Our target was an iron-sulfur cluster assembly accessory protein from Gammaproteobacteria, possibly a single domain of it. The site spanned a helix, the loop after it, and neighbouring strands and loops, where charged and polar side chains lay beside a hydrophobic patch.

This was the target sequence: MFQVTENAATQILKAAEQGEMTELALRLAPHCLADGSIEYNKMGFDKIMDDDVLIHTEGVDIVFKPVYKELLEGAIMDFVEIEEGNPSFIFINPNDPNYVPPKSNKSQTPPTDLSQTGV

And this was the starting antibody Fv: VH: QVQLVQSGAEVKKPGSSVKVSCKASGYTFTDYGISWVRQAPGQGLEYLGIIRPSDGYTNYNEKFKGRVTITADKSTSTAYMELSSLRSEDTAVYYCARSTNDLFHRPGSINVWGQGTMVTVSS VL: DVVMTQSPLSLPVTLGQPASISCRSSQSVLTIGSINFLYWFQQRPGQSPRRLIYKADKRDSGVPDRFSGSGSGTDFTLKISRVEAEDVGVYYCMQSLQYPITFGQGTKLEIK

Here is the predicted structure of the unmutated complex.
């Protein structure tokens, strides 16, 4: 099951308000690269569609197409300070071959780069 | 009361640079982006780029990449746009504007505009 | 770049009559979830632009209900049900689905 931490949920709701998107869900559309690693840069607020997988967790609605279900299984979306003063969304995903299970709460997958907005 | 107040009009020579400031008030500065848009006399609106003060992300219209630099100072809630190698066709009113966010992948709407800064480039 | 094309570019209107402005995008501005990233702005003479409509059909705060937006995908319309003297100015559509943000050429509304 895909999960969102309390920190991530708080920031998602804040982002929805700031984006004038409070009536929408967060859509995930991860990309599996040739080496099997996963990118998350194609996400954003969107309307819930009839054929979406819908997850309501920590007070937020998450949607994605069924094709992404296996890729997101067991993954956790968090919002953490990777660099001093610069918190970021990260995905802790056991389906990513470059994933190293956490030994501390601060040394995870690289933060999602907000400059990479996919359509 | 959300407000964006820009620096005053400037007259510049070709080949020089201009830096326009945009002081934000009435909201948490790091919660929104600041976009820059210009309007030549009698012409339409042209997007220059954006900064997100929270993480320093910038995106520039390719037309201006290499000549435009957008920065922000969180301690003063002020964004800046610098345009270098000025030409006469850069004569325009330059607006800063508050941009909404779309998480991770889309530019936001523009929902509040500054008063504009006239930049005149002449020999 | 997404090209935004407005029609007409000049719109003389009699006070109290309706006005309609068309905006066409070179690519769809619709998301998978059917959200249109299309916006309308008004610029009165000598003033900064003001947002009227966001996400194609939602009126911004303080915008009179005589303004309405409609359309989806590539074809959009701004309507003014009854033009008033204060409506004089230039109207712009804008897309924000992808970088760079792009605007239509503007439609100058005048009272004839």
């Amino acid at each position: 099951m895909f999960q969102v931490t309390e920190n991530a949920a708080t920031q998602i709701l804040k982002a929805a308000e700031q984006g004038e998107m409070t009536e929408l869900a967060l859509r995930l559309a991860p990309h599996c690269l040739a080496d099997g690693s996963i990118e998350y840069n194609k996400m954003g607020f969107d309307k819930i569609m009839d054929d979406d997988v819908l997850i309501h967790t920590e007070g937020v609605d998450i949607v994605f197409k069924p094709v992404y279900k296996e890729l997101l299984e067991g993954a956790i979306m968090d919002f953490v300070e990777i660099e001093e003063g610069n918190p970021s969304f990260i995905f802790i995903n056991p389906n990513d071959p470059n994933y190293v299970p956490p030994k501390s709460n601060k040394s995870q997958t690289p933060p999602t780069d907000l400059s990479q907005t996919g359509v | 009361q959300v407000q964006l107040v820009q620096s005053g009009a400037e007259v510049k020579k070709p080949g020089s640079s201009v830096k326009v400031s945009c002081k934000a008030s009435g909201y948490t500065f790091t919660d929104y982006g600041i976009s820059w848009v210009r309007q030549a006399p009698g012409q339409g609106l042209e997007y220059l780029g954006i900064i997100r003060p929270s993480d320093g992300y910038t995106n520039y219209n390719e037309k201006f990449k290499g000549r435009v630099t957008i920065t922000a100072d969180k301690s003063t809630s002020t964004a800046y746009m610098e345009l270098s190698s000025l030409r006469s066709e850069d004569t325009a009113v330059y607006y800063c504007a508050r941009s909404t966010n779309d998480l991770f992948h889309r530019p936001g709407s523009i929902n509040v505009w500054g008063q504009g800064t006239m930049v005149t480039v002449s020999s | 770049d997404v090209v935004m094309t407005q029609s007409p570019l000049s719109l003389p209107v009699t006070l109290g009559q309706p006005a309609s402005i068309s905006c066409r995008s070179s690519q769809s501005v619709l998301t998978i979830g059917s959200i249109n990233f299309l916006y309308w702005f008004q610029q009165r003479p000598g003033q900064s632009p003001r947002r009227l409509i966001y996400k194609a059909d939602k009126r911004d705060s303080g915008v009179p209900d005589r303004f309405s937006g409609s359309g989806s995908g590539t074809d959009f319309t701004l309507k003014i049900s009854r033009v008033e003297a204060e409506d004089v100015g230039v109207y712009y559509c804008m897309q924000s689905l992808q970088y760079p943000i792009t605007f239509g050429q503007g439609t100058k509304l005048e009272i004839k």

Every structure and outcome here was a computed prediction, with no measured affinity behind it. I'll mark antibody residues HC or LC, for heavy or light chain, and leave target residues without a prefix. Numbering is sequential along each chain.

In the starting model, the first HC loop met the helix at Lys14 and Gln18, while HC Leu103 and HC Phe104 in the third loop reached the hydrophobic patch. The LC contacted Glu20, Met21 and the region around Asp46. Each step was compared with the parent sequence, meaning the best design up to then.

The first step combined HC Asp31Gly, HC Tyr32Phe and HC Arg52Ile. The aspartate had a salt bridge to Lys14 and a hydrogen bond to Gln18, the tyrosine rested against Gln18, and the arginine had no regular partner. The variant ranked far worse and could not be placed reliably on the target. Losing the aspartate's polar grip on the helix was one plausible cause.

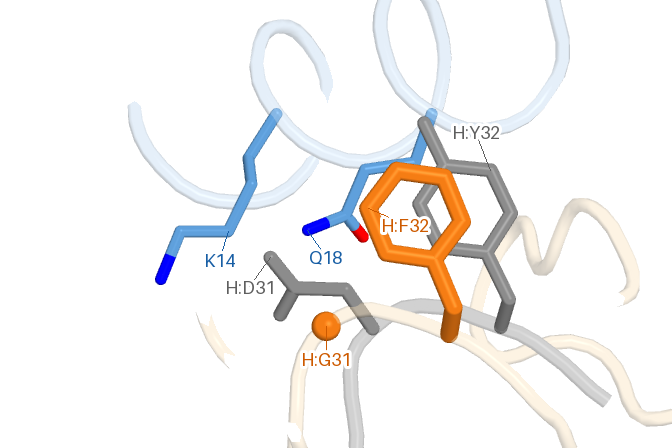
HC Asp31Gly and HC Tyr32Phe beside Lys14 and Gln18, with old side chains gray, new ones orange and target residues blue. Throughout, dashed lines are the polar contacts of just the one model drawn; the text counts only contacts that most of the models share.

Next came HC Asp31Thr, HC Thr100Leu and LC Ser34Thr. The aspartate held Lys14 and Gln18, the threonine lay against Gly19 and Glu20, and the serine grazed Asp46 and Met49. These substitutions were predicted to diminish binding greatly. No dependable pose emerged, though the charge facing Lys14 was again gone, which may have mattered.

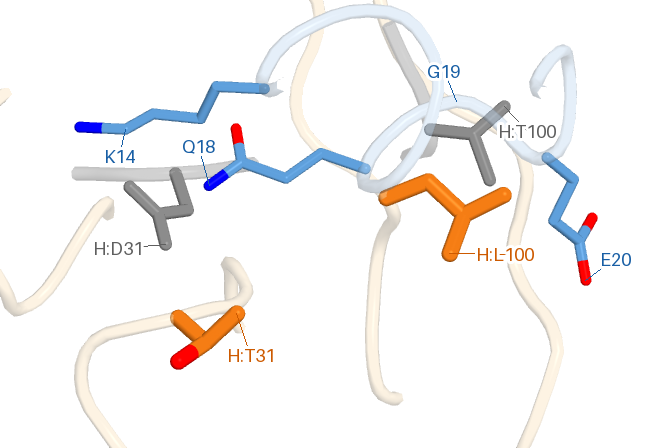
HC Thr100Leu and HC Asp31Thr with Lys14, Gln18, Gly19 and Glu20.

Step three brought HC Asn111Ile, LC Gly33Lys and LC Ile35Asp. The asparagine just reached Glu20, the glycine's backbone hydrogen-bonded to Asp46, and the isoleucine nestled against Leu24 and Lys47. The modelled interaction got much weaker, and its geometry was uncertain. Trading a hydrophobic contact for a carboxylate near Asp46 could have been costly.

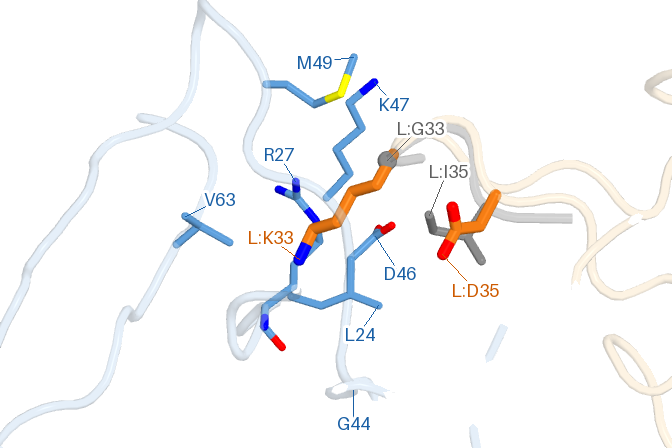
LC Gly33Lys and LC Ile35Asp, overlaid on the parent pose near Leu24, Asp46 and Lys47.

Step four made HC Arg52Asp, HC Arg106Gly and LC Gly33Glu. HC Arg52 had no lasting contact, HC Arg106 bonded to the backbone of Phe45, and the glycine bonded to Asp46. This design ranked worse, without a trustworthy pose. Possible reasons were the loss of the HC Arg106 hydrogen-bond donors and repulsion between the new glutamate and Asp46.

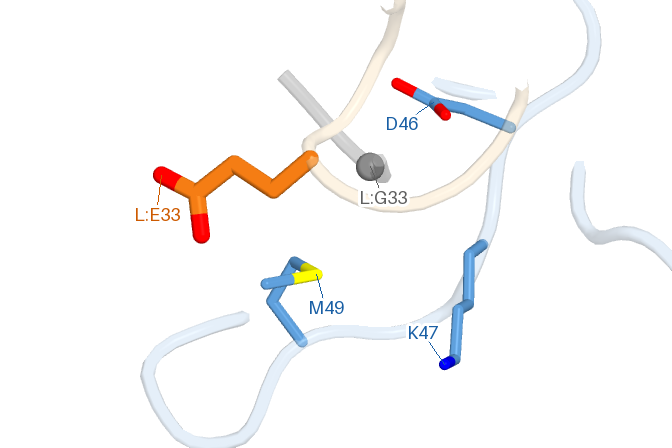
LC Gly33Glu, overlaid on the parent pose near Asp46, Lys47 and Met49.

Step five joined HC Arg52Lys, HC Asp102Asn, LC Thr31Asn and LC Tyr54His. Neither HC residue had a consistent contact, while the threonine hydrogen-bonded to Asp46 and the tyrosine leaned on Glu20. The result was expected to be a far stronger binder, and all four substitutions entered the parent sequence.

The new side chains themselves touched little. HC Asn102 brushed Met21, LC Asn31 brushed Phe45, and the other two had no steady partner. But the pose shifted, and the unchanged HC Asn101 now packed against Gln18 and hydrogen-bonded to it, including backbone to backbone. HC Leu103 lost Phe89, and LC Gly33 lost its bond to Asp46. Removing the charge at HC 102 may have let the loop settle against the helix, although no substitution was tested alone.

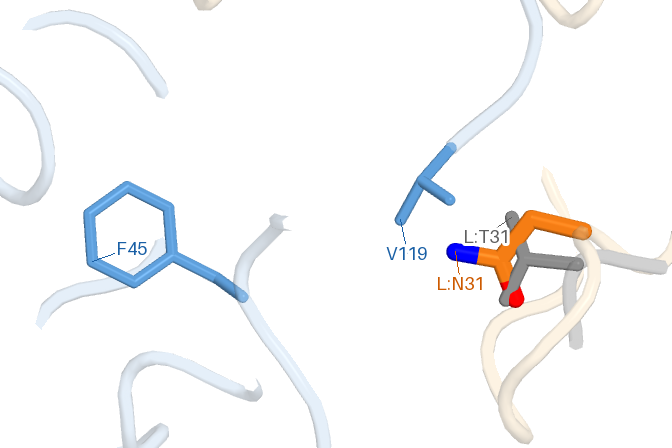
LC Thr31Asn near Phe45 and Val119, with the earlier binder overlaid on the variant's pose.

Step six tried HC Pro53Ala, HC Thr100Leu, HC Leu103Phe and LC Ile32Thr. In the new parent sequence, the proline had no regular contact, the threonine met Gly19 and Glu20, the leucine met Phe45, and the isoleucine met Lys42. The modelled interaction got weaker. HC Leu100 kept the threonine's contacts, and HC Phe103 spread across Ala15, Leu26, Met43, Phe45 and Phe89. However, LC Thr32 let go of Lys42 and HC Asn101 stopped packing against Gln18, losses that perhaps outweighed the fuller hydrophobic coverage.

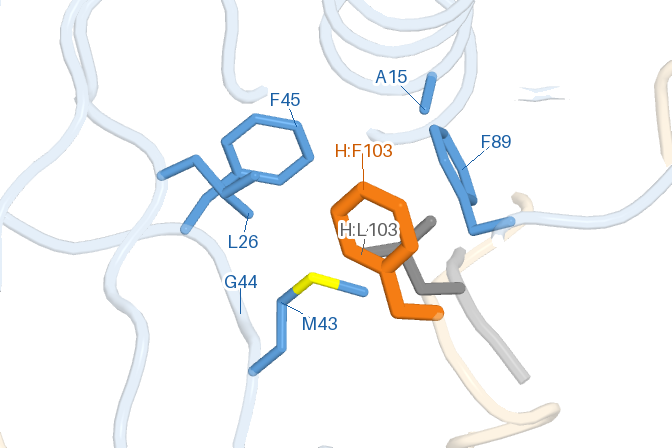
HC Leu103Phe among Ala15, Leu26, Met43, Phe45 and Phe89.

Then came HC Thr100Ser, HC Asn101Asp, HC Leu103Met and LC Asn31Asp. The old HC residues contacted Gly19 and Glu20, Gln18, and Phe45, respectively, and the LC asparagine skimmed Phe45. This variant ranked far worse. In a shifted pose, the serine moved onto Gln18, the methionine reached Ala15, Leu26 and Phe89, and LC Asp31 still skimmed Phe45. HC Asp101 retained only a glancing contact with Gln18, suggesting that a charge there disturbed the hydrogen bonding to the helix.

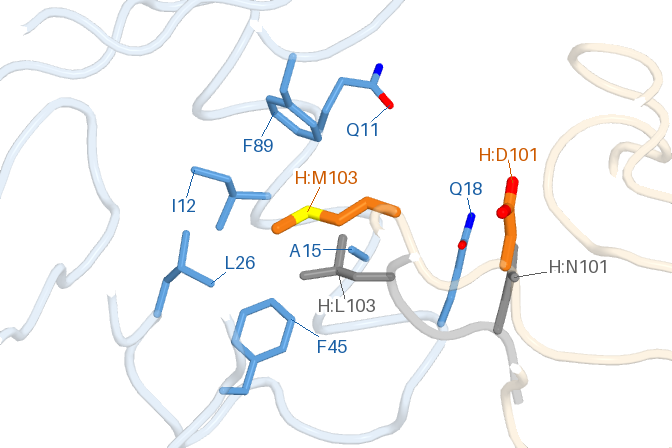
HC Leu103Met and HC Asn101Asp with Ala15, Gln18, Leu26, Phe45 and Phe89.

Step eight introduced HC Asp31Val, HC Arg106Ile and LC Ser34His. All three old residues made hydrogen bonds: the aspartate to Gln18, the arginine now to the backbone of Asn41 and Met43, and the serine to Asp46. Binding was predicted to diminish sharply. The histidine preserved the Asp46 bonds and added packing that extended to Lys47 and Met49, but the valine merely rested on Gln18 and the isoleucine disengaged. Neither aliphatic side chain could hydrogen-bond, which probably contributed.

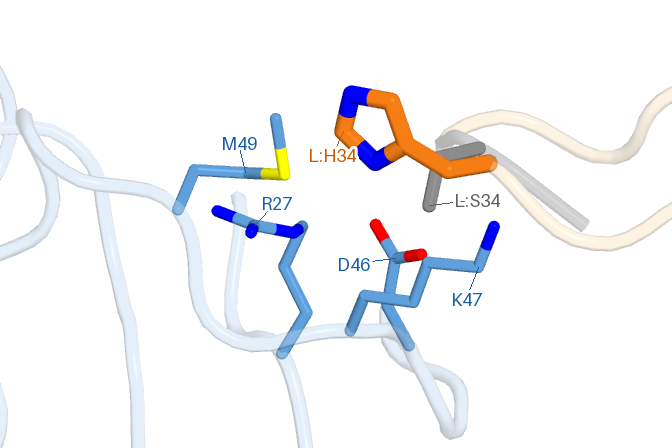
LC Ser34His with Arg27, Asp46, Lys47 and Met49.

Step nine paired HC Asn101Asp with two reversions, HC Asn102Asp and LC Asn31Thr. The first asparagine was bonded to Gln18, and the others lightly touched Met21 and Phe45. The modelled interaction became far weaker. The pose moved, both aspartates made only faint contacts, the threonine had no stable partner, and HC Asn111 lost its hydrogen bond to Glu20. As in step seven, added negative charge seemed ill suited to a loop lying near Glu20 and a hydrophobic surface.

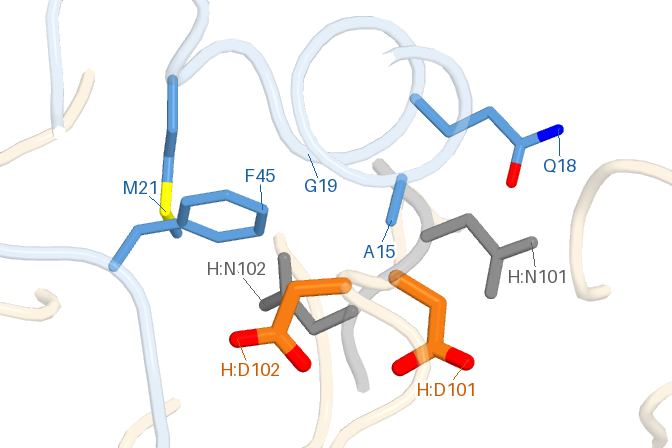
HC Asn101Asp and HC Asn102Asp with Ala15, Gln18, Gly19, Met21 and Phe45.

In step ten, the substitutions were HC Arg106Ile, LC Asn31Ser and LC Ser34Ile. The arginine bonded to Asn41 and Met43, the asparagine grazed Phe45, and the serine bonded to Asp46. The design ranked far worse, and no convincing pose was found. Putting isoleucine in place of two hydrogen-bonding side chains was a likely burden.

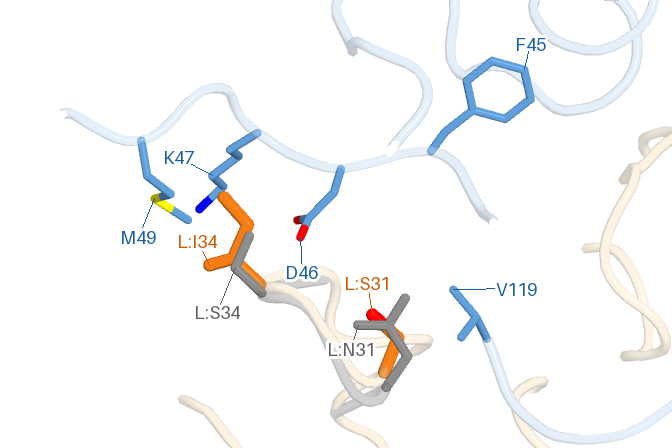
LC Ser34Ile and LC Asn31Ser, overlaid on the parent pose near Phe45, Asp46, Lys47 and Met49.

Step eleven combined HC Asp31His, HC Asn101Tyr, HC Phe104Gln and LC Gly33Ser. The first two old residues engaged Gln18, the phenylalanine lay against Asn41 and Met43, and the glycine only just reached Asp46. This was expected to be a much weaker binder. The histidine and tyrosine still hydrogen-bonded to Gln18, and the serine gained a bond to Asp46. The glutamine bonded to the Asn41 backbone, which HC Arg106 relinquished. New polar contacts apparently could not make up for the lost aromatic packing.

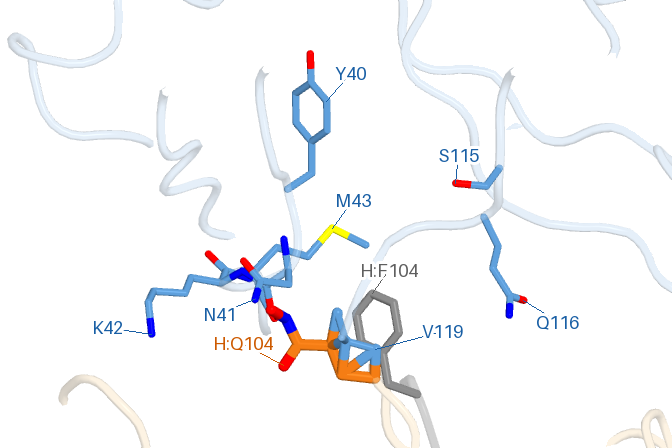
HC Phe104Gln beside Tyr40, Asn41, Lys42 and Met43.

Step twelve made HC Thr100Leu, HC Asn101Leu, HC Arg106Pro and HC Asn111Asp. The threonine covered Gly19 and Glu20, while hydrogen bonds tied HC Asn101 to Gln18, the arginine to Asn41 and Met43, and HC Asn111 to Glu20. The variant ranked worse. Although the pose shifted, HC Leu100 kept its packing and HC Leu101 made backbone bonds to Gln18 and Gly19. The proline only brushed the target's C-terminal tail, and the aspartate lost Glu20, plausibly through repulsion. Those missing bonds seemed the likelier cause.

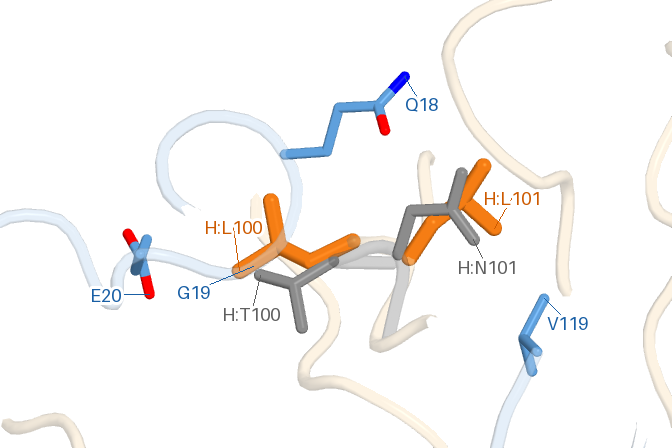
HC Asn101Leu and HC Thr100Leu with Gln18, Gly19, Glu20 and Val119.

Next were HC Tyr32Ser, HC His105Asn and LC Lys55His. The tyrosine sat against Gln18, the histidine had no persistent contact, and the lysine both bonded to the Glu20 backbone and formed a salt bridge with Glu23. The set was predicted to diminish binding. In an altered pose, the serine lost Gln18, the asparagine grazed Asp113, and LC His55 simply packed against Met21. Shorter and mostly neutral, histidine was probably a poor stand-in for lysine beside this acidic loop.

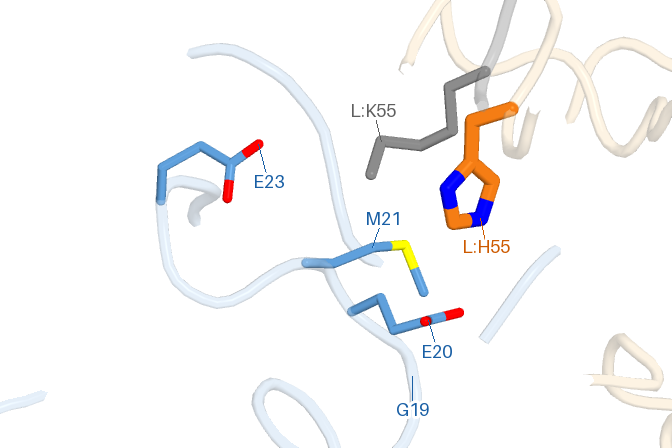
LC Lys55His with Gly19, Glu20, Met21 and Glu23.

Step fourteen tested HC Thr100Leu, LC Asn31Gly and LC Ile32Val. The threonine touched Gly19 and Glu20, the asparagine skimmed Phe45, and the isoleucine leaned on Lys42. The modelled interaction got much weaker. There was no reliable pose to explain why, though a more flexible LC loop with less packing was one possibility.

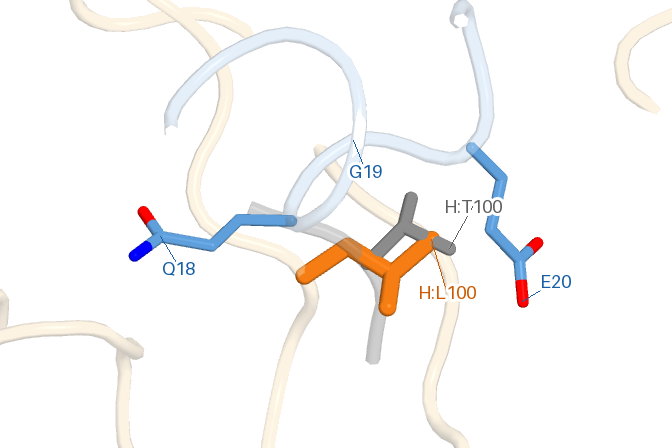
HC Thr100Leu beside Gln18, Gly19 and Glu20.

Step fifteen brought HC Arg106Lys, HC Ser109Lys, HC Asn111Asp and LC Ile32Phe. The arginine bonded to Asn41 and Met43, the serine brushed Glu20, the asparagine bonded to Glu20, and the isoleucine contacted Lys42. It ranked far worse, with the antibody's placement unresolved. Lysine may have failed to mimic arginine's spread of hydrogen-bond donors, and aspartate may have repelled Glu20.

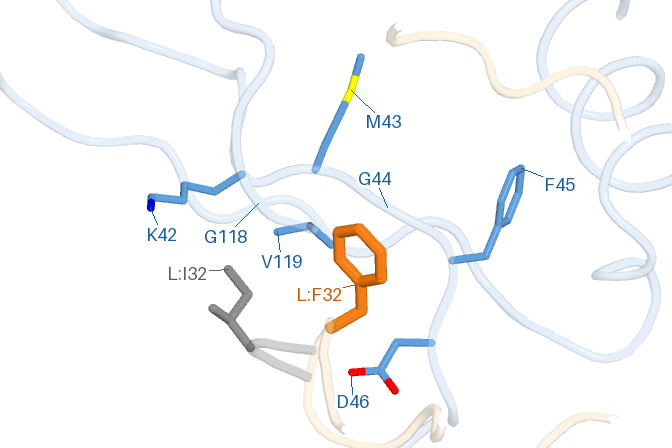
LC Ile32Phe, overlaid on the parent pose near Lys42, Met43, Gly44, Phe45 and Asp46.

Step sixteen combined HC Thr100Leu, HC Asn101Leu and LC Ile101Leu. The threonine lay on Gly19 and Glu20, the asparagine packed and hydrogen-bonded at Gln18, and the isoleucine had no regular target contact. These substitutions were predicted to boost binding, and all three were kept. The HC leucines preserved the packing and the backbone-to-backbone bond with Gln18, while LC Leu101 remained without a steady partner. HC Asp31 traded its earlier Gln18 contacts for a backbone hydrogen bond.

The asparagine's amide thus appeared dispensable, and the leucines may have buried the end of the helix better, though the contacts alone did not explain the gain. The same pair had appeared in step twelve, which strengthened the suspicion that HC Arg106Pro or HC Asn111Asp caused that setback.

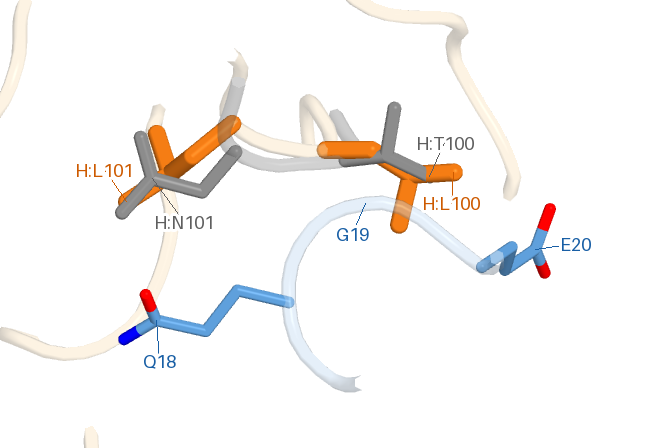
HC Thr100Leu and HC Asn101Leu with Gln18, Gly19 and Glu20.

That design was the best overall. It carried HC Arg52Lys, HC Thr100Leu, HC Asn101Leu, HC Asp102Asn, LC Thr31Asn, LC Tyr54His and LC Ile101Leu. It ranked far better than the start, and its interface was predicted with moderate confidence.

Its sequence was: VH: QVQLVQSGAEVKKPGSSVKVSCKASGYTFTDYGISWVRQAPGQGLEYLGIIKPSDGYTNYNEKFKGRVTITADKSTSTAYMELSSLRSEDTAVYYCARSLLNLFHRPGSINVWGQGTMVTVSS VL: DVVMTQSPLSLPVTLGQPASISCRSSQSVLNIGSINFLYWFQQRPGQSPRRLIHKADKRDSGVPDRFSGSGSGTDFTLKISRVEAEDVGVYYCMQSLQYPLTFGQGTKLEIK

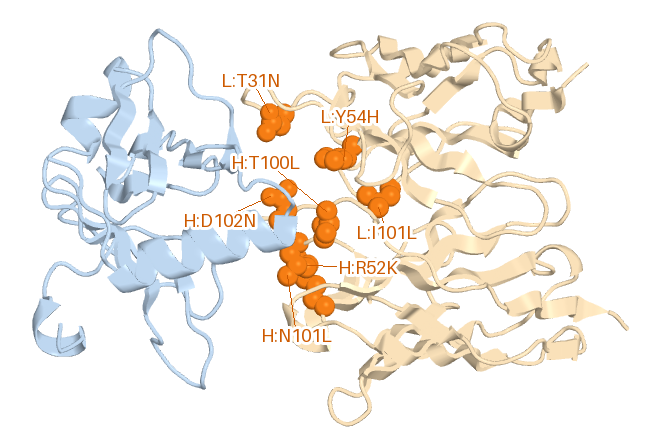
The whole final complex, with the target pale blue, the binder pale orange and side chains that differ from the start as orange spheres.

So what did this target want? Since substitutions always came in groups, the answer remained an inference. Along the helix, the predictions favored HC Asp31 facing Lys14, HC Tyr32 against Gln18, and uncharged residues at HC 100 to 102, best as two leucines and an asparagine, with the backbone of HC 101 bonded to Gln18. Around Met43 and Phe45, they favored hydrophobic HC Leu103 and aromatic HC Phe104, with HC Arg106 bonding to the nearby target backbone.

At the acidic residues, the models preferred positive charges or neutral hydrogen-bond donors: LC Arg51 and HC Asn111 for Glu20, LC Lys55 for Glu23, and LC Ser34 for Asp46. Hydrophobic LC Ile32, LC Ile35 and LC Phe37 supplied the surrounding packing. The combinations to avoid were those that put aspartate at HC 101 or HC 111, added acid near Asp46, or replaced HC Asp31, HC Phe104 or HC Arg106. Extra contacts elsewhere did not rescue their predicted binding.